# Reading a minibinder interface on nucleoside 2-deoxyribosyltransferase

The target was a nucleoside 2-deoxyribosyltransferase, possibly a single domain of it, from an unclassified member of candidate division Zixibacteria.

Target sequence: MKIFLGGIIQGSNVGSEICNQNYREQIKNILRKKYPDVEIFDPFEDHRHSVNYDDAQARRTFSMHLDELKSSDLMIAYLPQASLGTAIEMWEACRNGVPIVSISPLTTNWIVRFLTDKNFETIDSFEIFVIKNDLRKLFNRDQGHYRKIGEKV

Starting binder, 65 residues: SDEKFEKLLKQFRKELEQLIDFVDKEDREIFAGLVASLYQEAYGVKTEEEKKRLQEVAKEVVESQ

The predicted pose of the binder on its target:
Amino acid sequence: MKIFLGGIIQGSNVGSEICNQNYREQIKNILRKKYPDVEIFDPFEDHRHSVNYDDAQARRTFSMHLDELKSSDLMIAYLPQASLGTAIEMWEACRNGVPIVSISPLTTNWIVRFLTDKNFETIDSFEIFVIKNDLRKLFNRDQGHYRKIGEKV
Amino acid sequence: SDEKFEKLLKQFRKELEQLIDFVDKEDREIFAGLVASLYQEAYGVKTEEEKKRLQEVAKEVVESQ
């Protein structure tokens, strides 16, 4: 099982300030405890210093992240606030049939509601779900049609 | 404040201009509108004028592509 861990490295904040990244380790620990052999692609681990990249480096890096996403079994999207990069990843996951589990307090937002297969308001509620359930049941949906924006019923 | 919102609007435009071409051309109008709504909700934009301005920026960026 391959999981893409999407989330804010640098949100819509002004400047090059890096957001707190402890959520990535918390989520990875939850997943590895349940799925010891899980492969997790973490864009932050791959490019820790991406905030310092010039535009061309940043674009190439983001393009590579999208390629990794398209080959993943599941996206976990951490969206505590707006992130255009995370929103594009979620859009591309949806367009490529990659199921999305989001962790976001933005429960009424259409991106969270319509692009994701399951949303959790907090990491703690995500942990409780992972303990009690199997995320792999999201991979094999015969009717994954209703997850895409603008799809016919 | 007005200064906070104007800063948000400038950053939103800049990011969208830099990244929107990763979205297929036929999807850009819908996607940009959805992301404007995401920014509105995440940053607590409540006035109809500010909401409208976010949507207008999204449309302008897409049309300039």

The target's site combined a largely nonpolar helical surface (F62, L66, L84, I88, W91, W110, I111), the charged R59 and R95, and loops carrying Q81, A82 and N109. The binder met it with two helices and their connecting loop.

All structures and binding effects here were computational predictions, with no experimental measurements behind them. At each step a script mutated the reference, meaning the best design so far. Mutations always refer to the binder.

## Step 1: F22H and E41P

Binder F22, in helix 1, lay against target R59, F62, S63 and L66, while E41, in helix 2, hydrogen-bonded to target N109. With F22H and E41P present, the predicted hold loosened sharply. No reliable complex emerged. Histidine is more polar than phenylalanine and proline disrupts helices, so either could have been responsible.

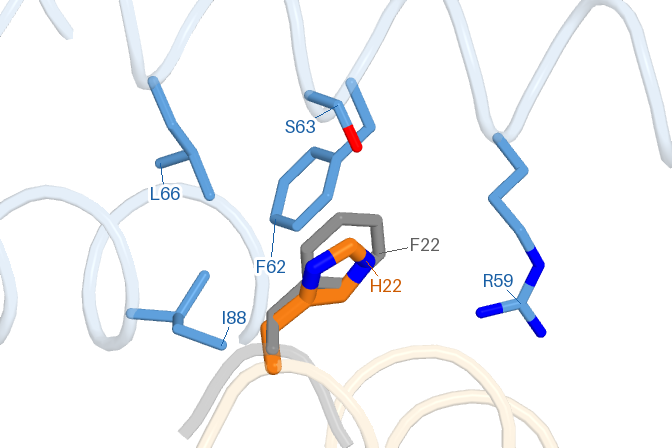
F22H is shown with target R59, F62, S63, L66 and I88, with the old side chain gray, the new one orange and target residues blue. Here and below, any dashes link polar atoms that lie close in one sampled model; the discussion ignores those that don't recur across predictions.

## Step 2: L34F and L38K

In helix 2, L34 touched target W110, I111 and I149, and L38 touched A82, N109 and I111. The L34F/L38K variant's predicted affinity sank far below the reference. Its placement was uncertain, perhaps because of extra bulk, a charge beside nonpolar I111, or both.

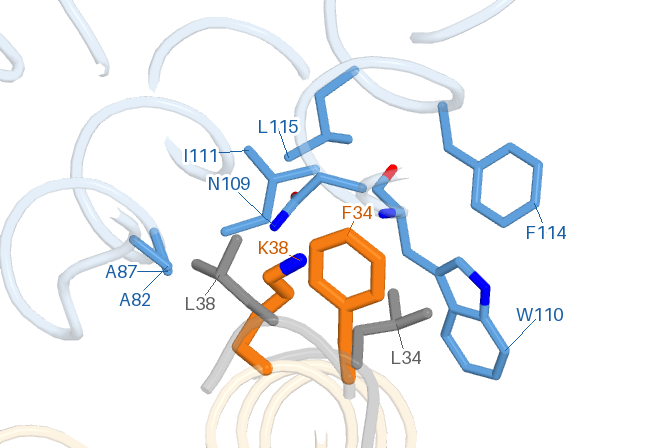
L34F and L38K are shown with target residues including A82, N109, W110 and I111.

## Step 3: L38F

L38F enlarged the leucine lying against target A82, N109 and I111. Modelled engagement faded. The ring kept those neighbors and reached L106, while binder A42 lost target Q81. Leucine's shape may have fitted better; an added contact did not guarantee a gain.

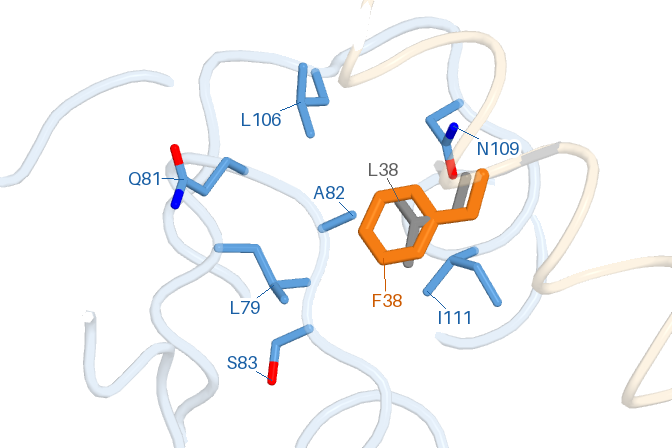
L38F is shown with target residues including A82, L106, N109 and I111.

## Step 4: F22V

F22V shortened the side chain spanning target R59, F62, S63 and L66. With valine there, the computed hold loosened greatly. Only the F62 contact remained, suggesting that nonpolar character was insufficient without reach.

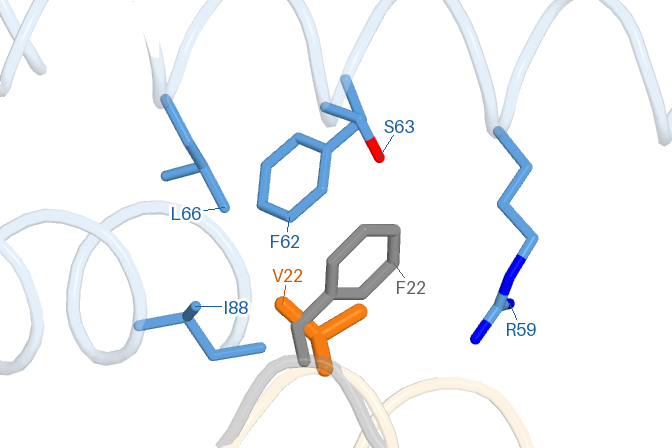
F22V is shown with target R59, F62, S63, L66 and I88.

## Step 5: E15Q and V23A

E15, in helix 1, grazed target G11 and L84, and V23, in the loop, grazed I88 and W91. The E15Q/V23A variant's expected affinity fell far below the reference. No dependable binding mode was found, which such light contacts did not explain.

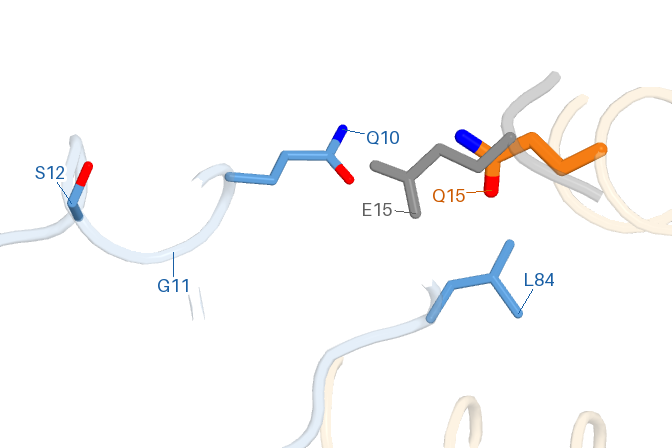
E15Q is shown with target Q10, G11, S12 and L84.

## Step 6: Q18A

Q18, in helix 1, hydrogen-bonded through its backbone to target R59. After Q18A, predicted engagement remained about steady, and the reference stayed. The bond survived, as it needed no glutamine side chain. Elsewhere, binder V23 settled against target I88 and binder A42 lost Q81.

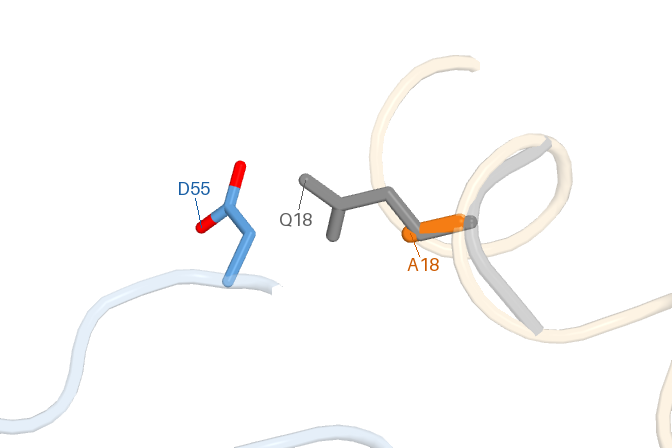
Q18A is shown with target D55.

## Step 7: F22E

F22E put an acid in place of the ring touching target R59, F62, S63 and L66. The modelled hold loosened drastically. The binder could not be placed reliably; burying a charge against F62 and L66 probably cost more than R59 could repay.

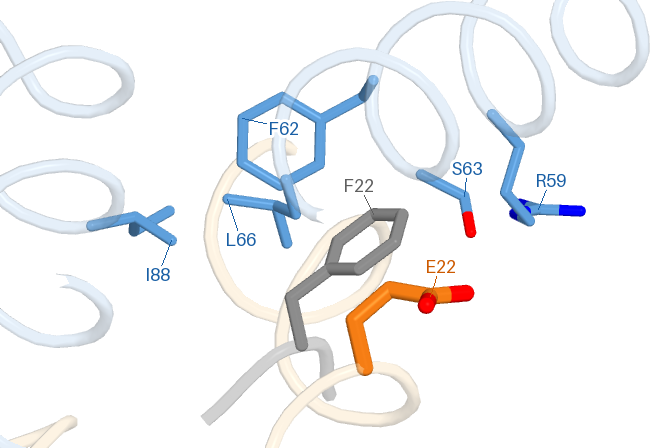
F22E is shown with target R59, F62, S63, L66 and I88.

## Step 8: F22L and Y39D

Binder F22 covered the patch around target F62, and Y39, in helix 2, rested on target A82. The F22L/Y39D variant's computed affinity dropped far below the reference. No trustworthy structure resulted, and the two losses of aromatic surface could not be separated.

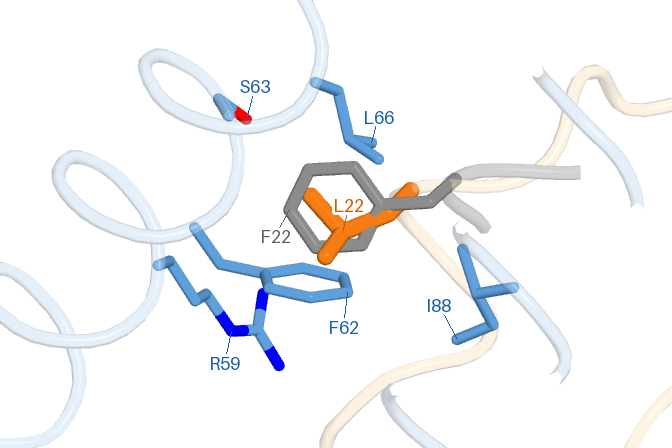
F22L is shown with target R59, F62, S63, L66 and I88.

## Step 9: S37N

S37, in helix 2, only brushed target N109. With S37N, predicted engagement intensified, and this variant became the reference. N37 hydrogen-bonded to N109 through both backbone and side chain, and leaned on W110. The longer amide probably reached partners that serine could not.

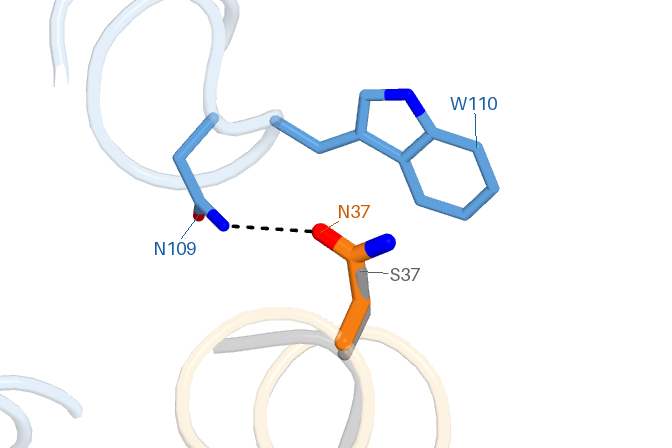
S37N is shown with target N109 and W110.

## Step 10: F22L

F22L now came alone, replacing the ring against target R59, F62, S63 and L66. With leucine there, the expected hold loosened. Like valine, it retained only F62, again suggesting that the patch needed a broad ring.

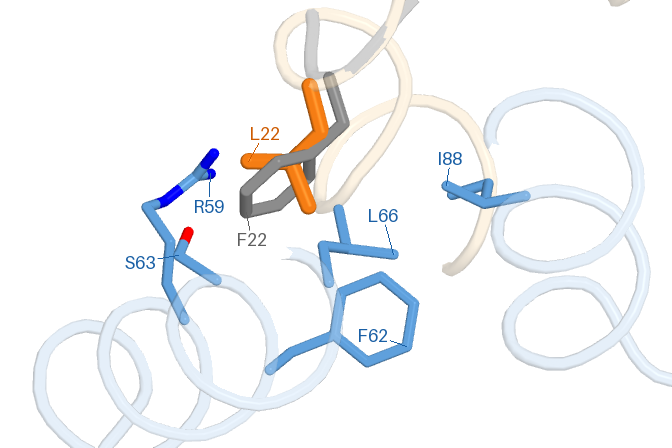
F22L is shown with target R59, F62, S63, L66 and I88.

## Step 11: F22H and V23A

Binder F22 occupied the target's F62 patch, while V23 skimmed I88 and W91. The F22H/V23A variant's predicted affinity sank far below the reference. The binder shifted: H22 touched I88 and hydrogen-bonded to E92 and, through its backbone, W91 and R95, while A23 met W91.

Binder I30, N37 and L38 also gained contacts, but L16 lost target L84, and Q18 and D21 lost R59. The new contacts apparently could not replace helix 1's original seating, though neither mutation could be singled out.

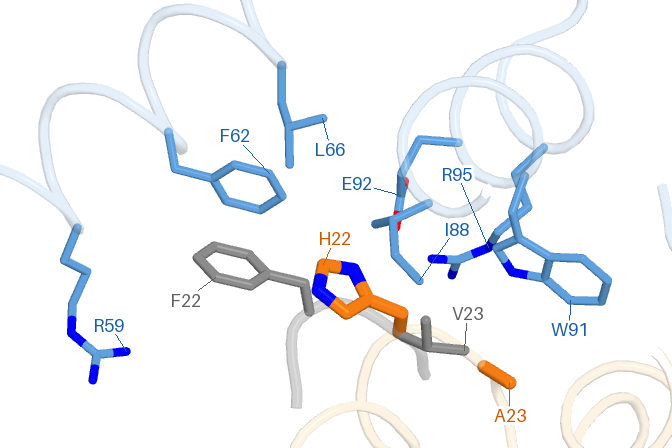
F22H and V23A are shown with target R59, F62, L66, I88, W91, E92 and R95.

## Step 12: V23D

V23D changed the loop valine that lightly touched target I88 and W91. Computed engagement faded severely. No convincing complex formed. Even a lightly contacting position may poorly tolerate charge when its neighbors are nonpolar.

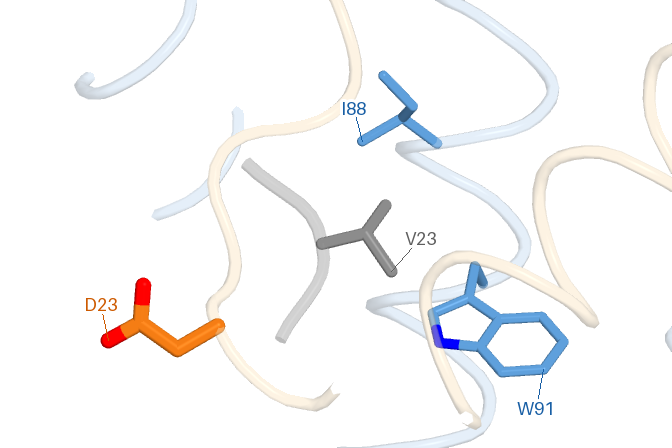
V23D, laid onto the reference's pose, is shown with target I88 and W91.

## Step 13: F31R and E41L

F31, in helix 2, nestled among target L84, A87, I88 and W91, while E41 touched L106 and hydrogen-bonded to N109. With F31R and E41L present, the predicted hold loosened greatly. The binding geometry was unresolved. Arginine in a nonpolar pocket was a plausible cause, but leucine also removed a hydrogen-bonding group.

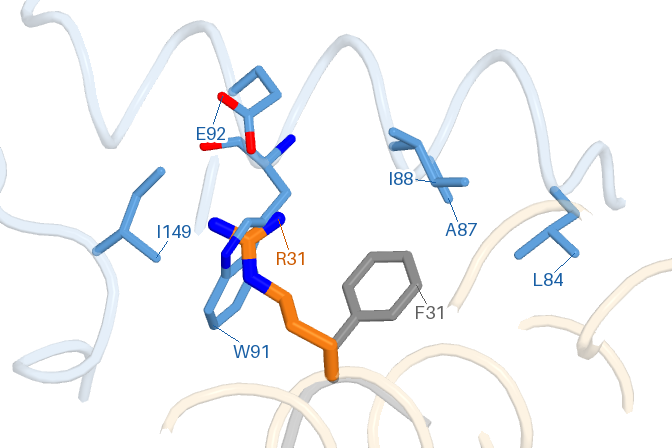
F31R, laid onto the reference's pose, is shown with target residues including L84, A87, I88 and W91.

## Step 14: F22G

F22G removed the side chain touching target R59, F62, S63 and L66. The variant's modelled affinity fell far below the reference. No reliable placement remained; glycine presumably left the patch uncovered and may have destabilized the helix.

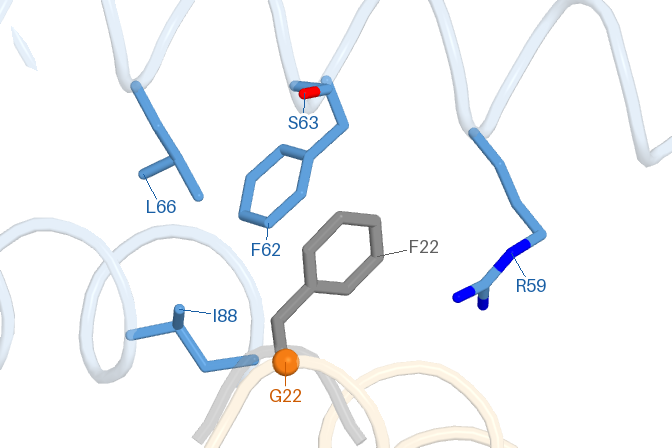
F22G, laid onto the reference's pose, is shown with target R59, F62, S63, L66 and I88.

## Step 15: L34V

In the reference, L34 contacted target W91, W110 and I111. After L34V, expected engagement remained about steady, and the mutation was not kept. Valine touched only I111, suggesting that this position's tryptophan contacts contributed little.

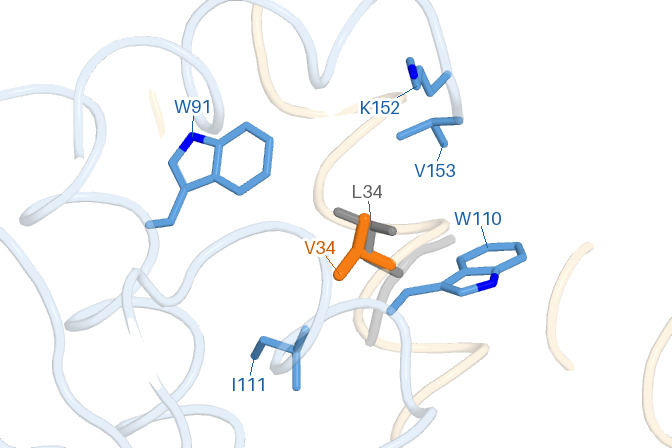
L34V is shown with target residues including W91, W110 and I111.

## Step 16: V23I and N37Q

Binder V23 grazed target I88 and W91, while N37 bonded to N109 and touched W110. With V23I and N37Q present, the predicted hold was about unchanged, so the reference stood. I23 sat more fully against I88 and W91, and Q37 hydrogen-bonded to N109 and the W110 backbone.

Binder E41 gained a bond to the N109 backbone but lost L106, and binder D27 lost its hydrogen bond to W91. Gains and losses may have cancelled.

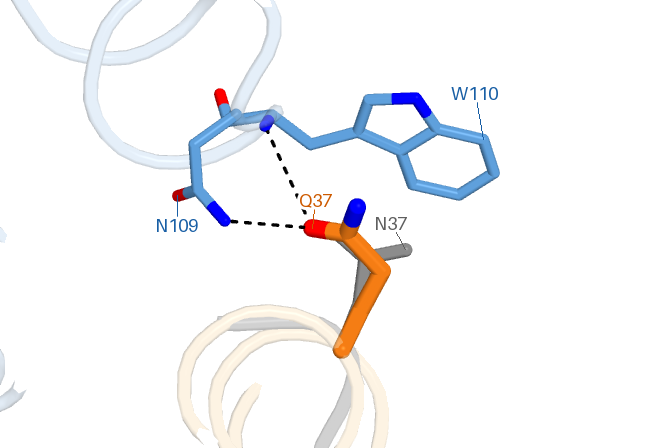
N37Q is shown with target N109 and W110.

## Step 17: E41D and A42S

In helix 2, E41 touched target L106 and bonded to N109, while A42 rested against Q81 and A82. The E41D/A42S variant's predicted affinity rose above the reference, and both mutations were kept. D41 gave up L106 but still bonded to N109. S42 retained alanine's neighbors and added a hydrogen bond to the A82 backbone. Short polar groups seemed to suit these loops, although neither mutation was tested alone.

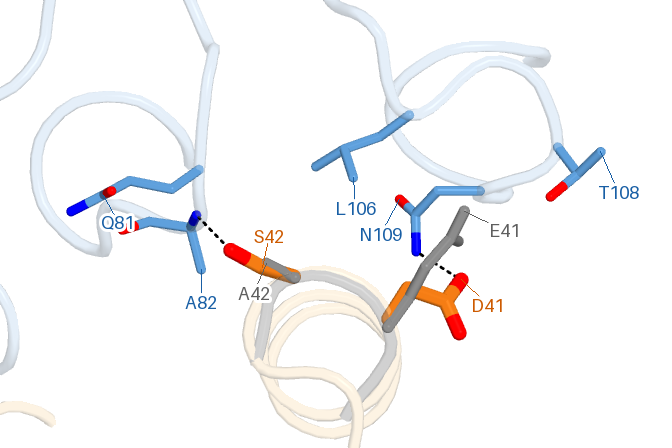
E41D and A42S are shown with target Q81, A82, L106, T108 and N109.

## What the target wanted

The best design carried S37N, E41D and A42S. Its interface was modelled with confidence, and its predicted binding was far better than the starting design's.

Final binder: SDEKFEKLLKQFRKELEQLIDFVDKEDREIFAGLVANLYQDSYGVKTEEEKKRLQEVAKEVVESQ

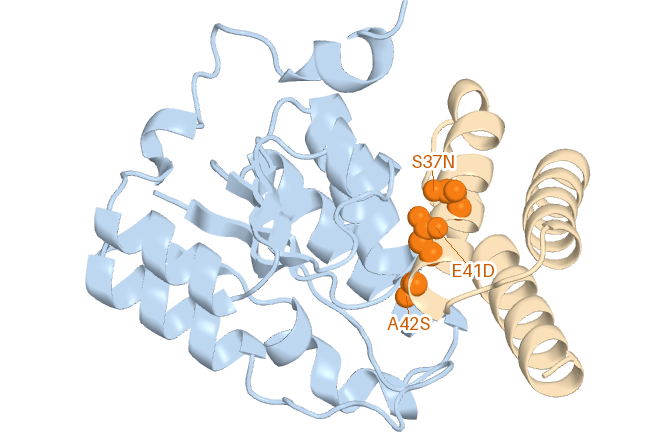
The final complex is shown with the target pale blue, the binder pale orange and the side chains that differ from the start as orange spheres.

The predictions favored a nonpolar center, with phenylalanine at binder position 22 covering the target's F62 and L66 patch, and leucine rather than phenylalanine at 38. Binder F31 filled the pocket beside target I88 and W91, though it was never mutated alone. Binder L16, L19 and V35 against target L84, and salt bridges from D21 to R59 and from D24 and D27 to R95, persisted untested.

At the target's loops, the predictions favored hydrogen-bonding side chains: an amide at binder position 37 facing N109, and aspartate at 41 together with serine at 42. They tolerated alanine at 18 and valine at 34. They argued against smaller or polar residues at 22 and an acid at 23 and, less certainly because the mutations came in pairs, against charge at 31, 38 or 39 and proline at 41.